The target is the GIY-YIG domain of UvrABC system protein C from Coxiella burnetii.

Target sequence: TGSGVYQMQDAQGKVIYVGKARNLQKRVSSYFRRQLDSKTQAMMAQVQSIQTTITRNENEALLLEASFIKQFRPRYNV

Starting minibinder: GSNDANGLRIDLSEARIVFVLKREIVRRIRRSGLSRRKKRALLRLSDREFGPFFAQIRRAVLKGESPRADEAAVEAAGERVLAALAAAQ

In silico complex, binder last:
Amino acid sequence: TGSGVYQMQDAQGKVIYVGKARNLQKRVSSYFRRQLDSKTQAMMAQVQSIQTTITRNENEALLLEASFIKQFRPRYNV
Amino acid sequence: GSNDANGLRIDLSEARIVFVLKREIVRRIRRSGLSRRKKRALLRLSDREFGPFFAQIRRAVLKGESPRADEAAVEAAGERVLAALAAAQ
């Protein structure tokens, strides 16, 4: 897939992480490894869904990511 | 809708048990009073036992699909690691 932004949501639908990628499927799939650092492991145990949004280019992804971070203040983006 | 022309929604509800159980087992190994050598061996066992489930999830996600996990198989893998932990104590 192309570039864009992804949102990770917990079981209550709350956005707990926002990221961007040049290749969304590759970036999102990297979270499904047996070895993750402690913080990422804790986060992934709480994630119930991942929503991707494809953007026209990387600049659009950067702006959208910044907008979502300001809007949702996701706890794992600290 | 869960999917639209500009993105996908990947539902992890059926695969979440893989992350939850792996995390709990790692925490129990690390909290044990075992030597560092024994902890490393058990952590490697945990990685071997759970590796196929993560690979299966990753393949589904790469295809844009919502992953599933055989809950009984995941629980059985977890039980094997916990039994090894108990035997080492």

All structures and binding effects described here come from computation, not measurement.

## Variant 1: R23Y

The binder bearing R23Y is predicted to engage the target about as tightly as the starting design, which remains the incumbent, or best design so far. Arg23, in the binder's first helix, lies against the target's helical residues Gln41 and Ala42. Tyrosine keeps these contacts and extends to target Ala45, but the wider coverage brings no evident advantage here.

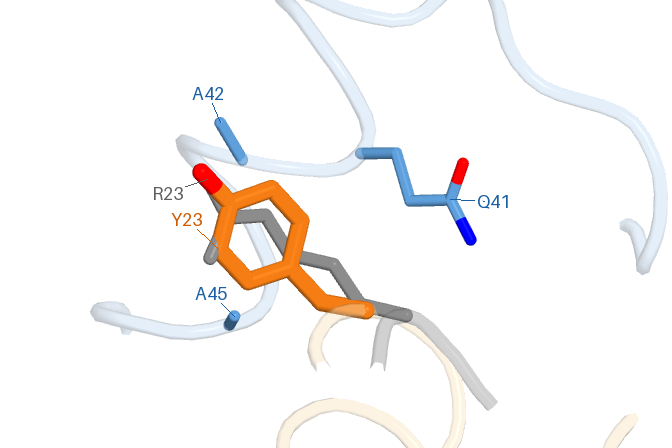
R23Y beside target Gln41, Ala42 and Ala45, with the old side chain gray, the new one orange and target residues blue. Each close-up shows one of several predicted models, with close polar atoms joined by dashes; the text counts only contacts that most of the models share.

## Variant 2: R9F

Relative to the incumbent, R9F makes the predicted interaction neither stronger nor weaker, and it is not kept. Arg9, on the binder's strand, hydrogen-bonds to target Gln9 and Ser49, whereas phenylalanine rests against Ser49 and Gln51. Packing across the target's strand may compensate for the lost polar bonds.

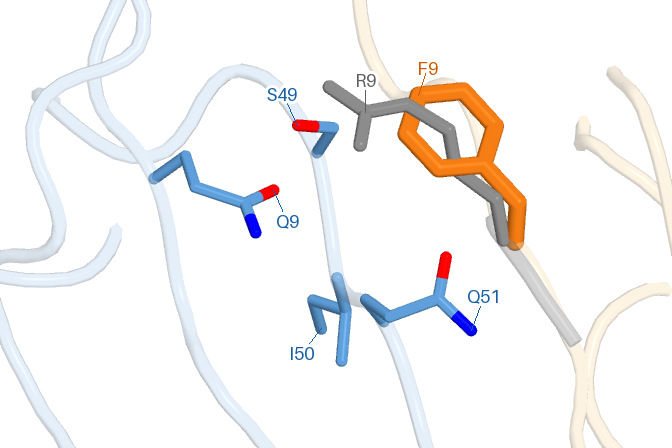
R9F with target Gln9, Ser49, Ile50 and Gln51.

## Variant 3: K22Q

In the model, the K22Q variant seems to bind about as strongly as the incumbent, which stands. Lys22 in the binder's first helix donates a hydrogen bond to the backbone of target Arg34. The shorter, neutral glutamine only grazes Arg34 and Gln41, suggesting that this bond contributes little.

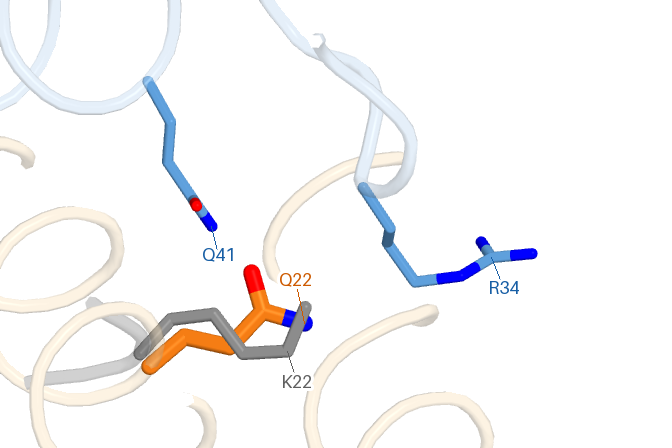
K22Q near target Arg34 and Gln41.

## Variant 4: R9N/S13Y/R23M

Binding after R9N/S13Y/R23M is predicted to be weaker, and the changes are dropped. On the binder's strand, Asn9 loses arginine's hydrogen bonds to target Gln9 and Ser49. In the following loop, Tyr13 only brushes target Gln48, against which serine packs. Met23 retains target Gln41 and trades Ala42 for Ala45. Looser contact along the target's strand may explain the decline, but no single change can be blamed.

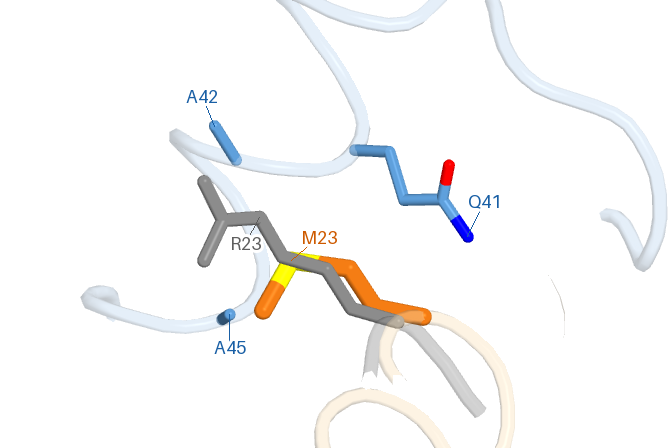
R23M with target Gln41, Ala42 and Ala45.

## Variant 5: L12Y/K22Q/K63R

The L12Y/K22Q/K63R form is expected to grip the target less tightly, so the incumbent stays. The binder's loop residue Leu12 nestles among target Phe32, Val47, Gln48 and Ile50. Tyrosine exchanges Ile50 for Met44, while binder Phe19 loses touch with Phe32. Gln22 lies against target Arg34 without lysine's hydrogen bond, and position 63, in the second helix, scarcely reaches target Gln25 with either side chain. Since K22Q alone is neutral, a poor fit of the bulkier Tyr12 is a plausible but unisolated cause.

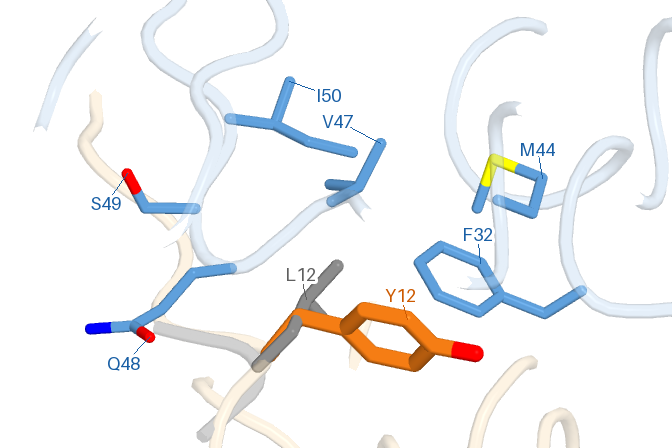
L12Y among target Phe32, Met44, Val47, Gln48 and Ile50.

## Variant 6: D11Y

When D11Y is modeled, the complex is destabilized, and Asp11 is retained. This binder strand residue makes only glancing contact with target Gln48 and Ser49. Tyrosine settles against Ser49, but binder Ser13 loses its contact with target Gln48, and binder Leu8 its backbone hydrogen bond to target Gln51. The ring may gain its contact at its neighbors' expense.

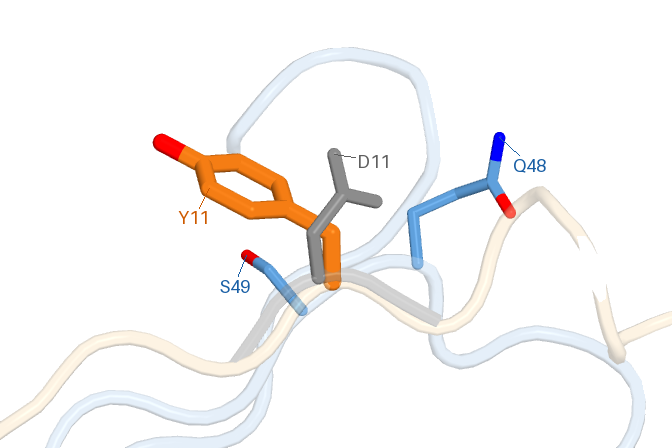
D11Y beside target Gln48 and Ser49.

## Variant 7: L8S/F19E/L62F

The binder bearing L8S/F19E/L62F is computed to engage the target about as tightly as the incumbent, and is set aside. Ser8 preserves the binder strand's backbone bonds to target Gln51 and Thr52. In the first helix, Glu19 gives up phenylalanine's packing against target Phe32, Met44 and Ala45. In the second, Phe62 adds packing against target Gln25 and Lys26. Gains may offset losses, or Phe19 may matter less than its contacts suggest.

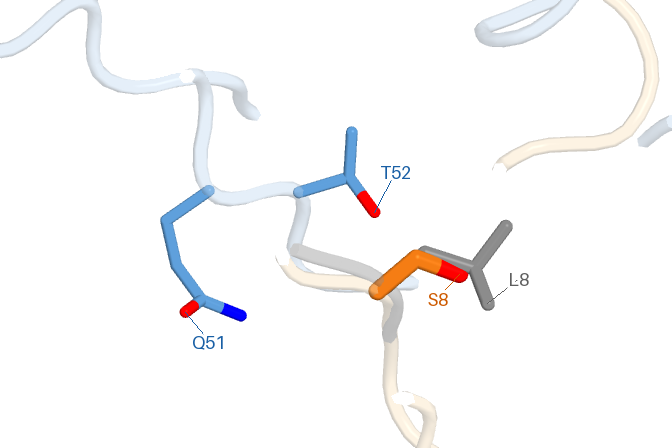
L8S with target Gln51 and Thr52.

## Variant 8: V26F

Relative to the incumbent, V26F makes the predicted interaction stronger, and this variant becomes the new incumbent. Val26, in the binder's first helix, hardly reaches target Gln41, whereas phenylalanine packs against it. The larger ring probably fills a gap between the helices, offering a flat face to the glutamine side chain. Elsewhere, binder Leu62 gains packing with target Gln25, while binder Val61 loses it with Val28 and Ser29.

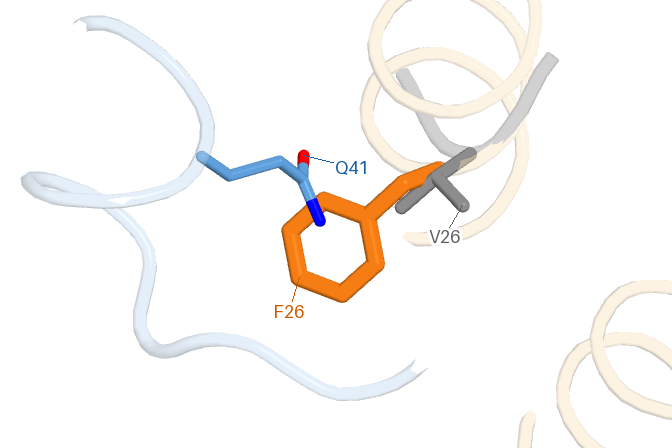
V26F beside target Gln41.

## Variant 9: L8I/I10Q/F26L

Binding after L8I/I10Q/F26L is predicted to be far weaker, so the V26F design stands. Binder Ile8 and Gln10 keep the backbone pairing with target Thr52 and Ile50, and Gln10 adds a hydrogen bond to target Gln25. Leu26, like valine, only skims target Gln41, and binder Arg23 also loses its packing there. Removing the ring probably contributes, as may placing a polar amide where the hydrophobic Ile10 sat, but the effects are not separated.

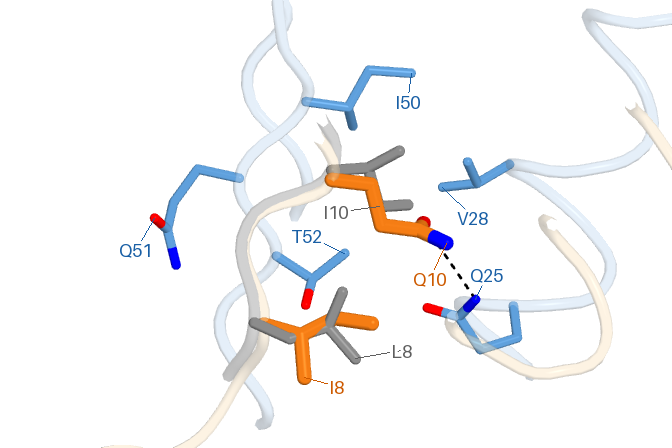
L8I and I10Q with target Gln25, Val28, Ile50, Gln51 and Thr52.

## Variant 10: R23Y alongside Phe26

The R23Y form of the incumbent is predicted to grip the target more tightly, and Tyr23 is carried forward with Phe26. As before, tyrosine keeps arginine's contacts with target Gln41 and Ala42 and adds Ala45. Now, however, binder Phe26 also reaches target Ser38, and binder Ile10 packs against target Ile50.

Positions 23 and 26 lie about one helical turn apart, so their rings may form a continuous surface against the target's helix. That would explain why a change that is neutral beside Val26 helps beside Phe26.

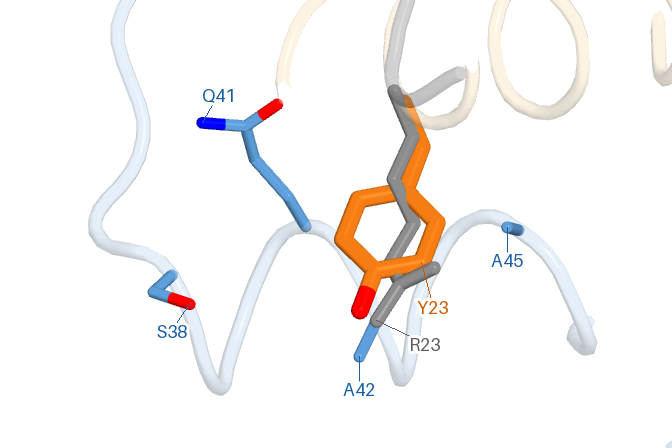
R23Y with target Ser38, Gln41, Ala42 and Ala45.

## Variant 11: F54L

When F54L is modeled, the stability of the complex is essentially unaffected, and the incumbent is unchanged. Phe54, in the binder's second helix, covers target Phe32, Arg33 and Arg34. Leucine releases Arg33 but holds the others, so a smaller hydrophobic side chain appears sufficient.

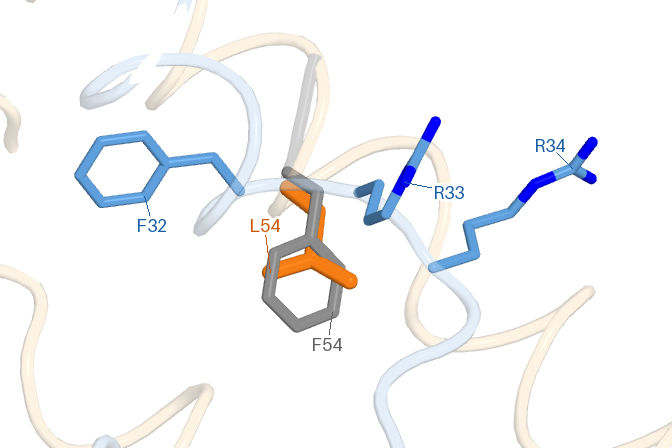
F54L against target Phe32, Arg33 and Arg34.

## Variant 12: A5L/L12R/D47N

The binder bearing A5L/L12R/D47N is predicted to engage the target far less tightly than the incumbent, and is discarded. Binder loop position 5 loses its faint contact with target Ile54. Arg12 hydrogen-bonds to the backbone of target Met44 and Val47, but gives up leucine's packing against Gln48 and Ile50. In the second helix, Asn47 loses target Gln35 and removes a negative charge beside target Arg34. Burying arginine's charge among hydrophobic residues may cost more than the new bonds repay, though D47N could share the blame.

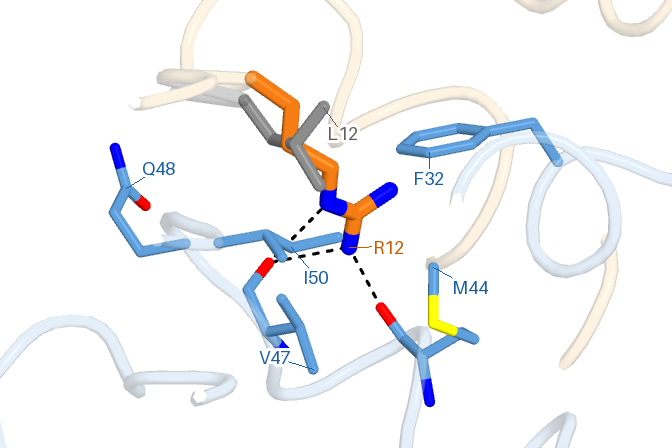
L12R among target Phe32, Met44, Val47, Gln48 and Ile50.

## Variant 13: E14G/F19P/F54L

Relative to the incumbent, E14G/F19P/F54L strengthens the computed interaction, and all three changes are kept. Binder loop position 14 has no stable target contact before or after. Pro19 retains target Met44 but loses Phe32, and Leu54 again releases target Arg33. Meanwhile, binder Leu12 regains target Val47, and binder Val61 gains packing with target Val28 and a backbone hydrogen bond to Gln25.

The changed residues' own contacts do not explain the gain. F54L alone is neutral, so glycine and proline, which both alter backbone preferences, may help the binder settle differently.

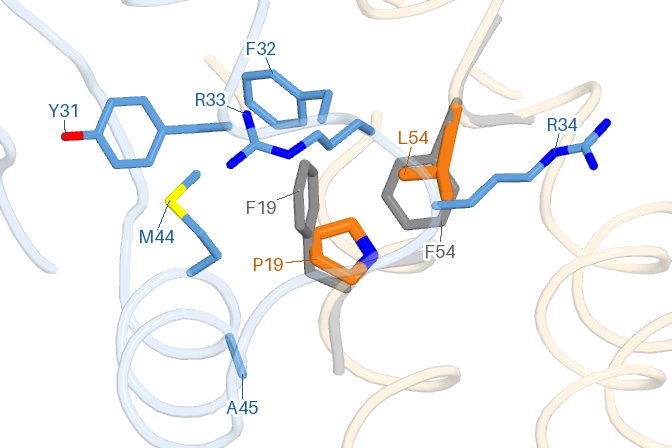
F54L and F19P with target Phe32, Arg33, Arg34, Met44 and Ala45.

## Variant 14: G7H

The G7H variant seems, by prediction, to bind about as strongly as the incumbent, and is not adopted. Gly7, just before the binder's strand, lightly touches target Gln51, Thr52 and Ile54. Histidine leans on target Thr53, but neighboring binder Leu8 loses some backbone hydrogen bonding, which may cancel the benefit.

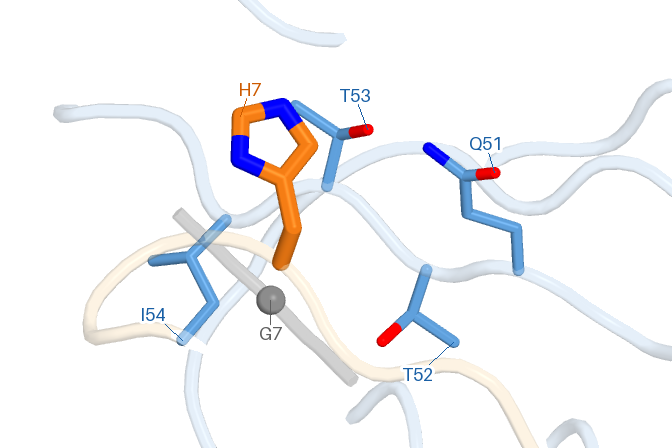
G7H beside target Gln51, Thr52, Thr53 and Ile54.

## Variant 15: R16I

Binding after R16I is predicted to be far weaker, and Arg16 stays. From the binder's first helix, this arginine hydrogen-bonds to the backbone of target Ala45, near the end of a helix, where exposed carbonyls suit a positively charged donor. Isoleucine's side chain cannot make such a bond. The variant cannot be placed reliably on the target, so its contacts are unknown and an anchoring role for Arg16 remains an inference.

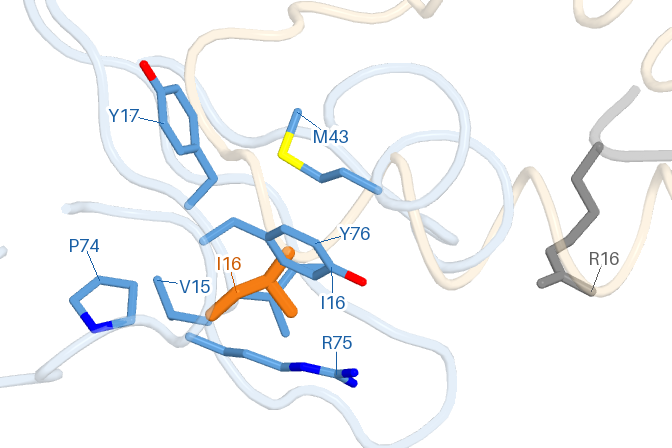
The R16I variant laid onto the earlier design's pose, with target Val15, Ile16, Tyr17, Met43, Pro74, Arg75 and Tyr76.

## Variant 16: L8T

The L8T form is expected to grip the target about as tightly as the incumbent, which is retained. Threonine loses leucine's packing against target Gln25 but keeps the binder strand's backbone bonds to target Gln51 and Thr52. As with Ser8 earlier, the position appears to work mainly through its backbone.

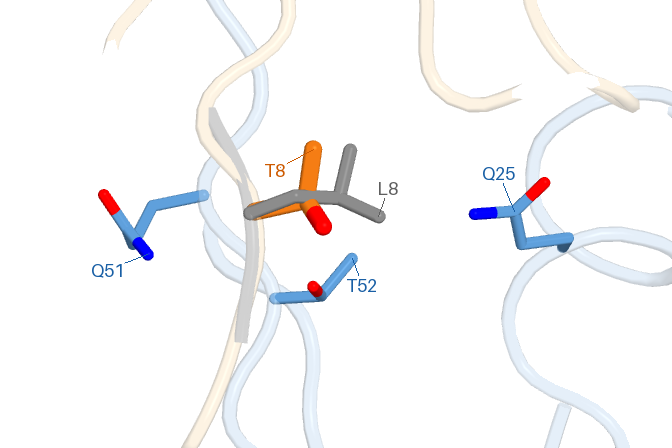
L8T with target Gln25, Gln51 and Thr52.

## The best design and what the target favors

The best design is variant 13, which differs from the start by E14G/F19P/R23Y/V26F/F54L. It is predicted to bind far more strongly than the start, and its interface is modeled with confidence.

Final sequence: GSNDANGLRIDLSGARIVPVLKYEIFRRIRRSGLSRRKKRALLRLSDREFGPFLAQIRRAVLKGESPRADEAAVEAAGERVLAALAAAQ

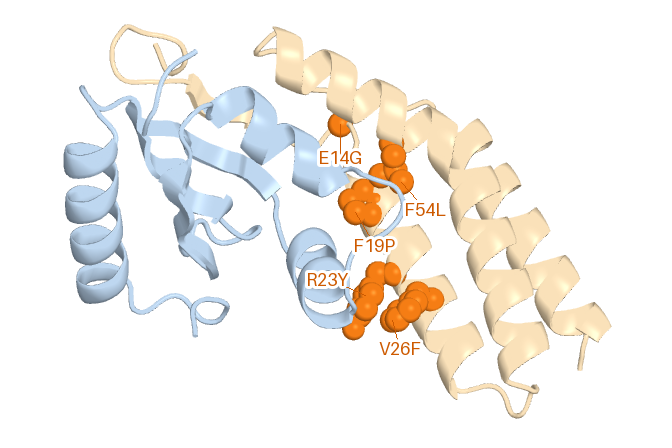
The whole final complex, with the target pale blue, the binder pale orange and the side chains that differ from the start as orange spheres.

The predictions favor a binder whose backbone at positions 6, 8, 10 and 12 pairs with the target's strand from Gln48 to Ile54. Side chains at binder positions 8 and 9 have some latitude. Position 12 appears to need a moderately sized hydrophobic residue, such as leucine, against target Phe32, Val47 and Ile50.

Along the binder's first helix, the predictions favor Arg16 bonding to the backbone of target Ala45, and the aromatic pair Tyr23 and Phe26 covering the target's helix around Gln41. Gly14 and Pro19 are supported only as a set with Leu54. In the second helix, binder positions 54, 57, 58 and 61 surround target Phe32, with either leucine or phenylalanine serving at 54.

The clearest changes to avoid are isoleucine at binder position 16 and tyrosine at 11. With less certainty, because they come in combinations, the predictions also disfavor a bulky or charged residue at 12, a polar one at 10, a smaller one at 26 and the loss of Asp47 beside target Arg34 and Gln35.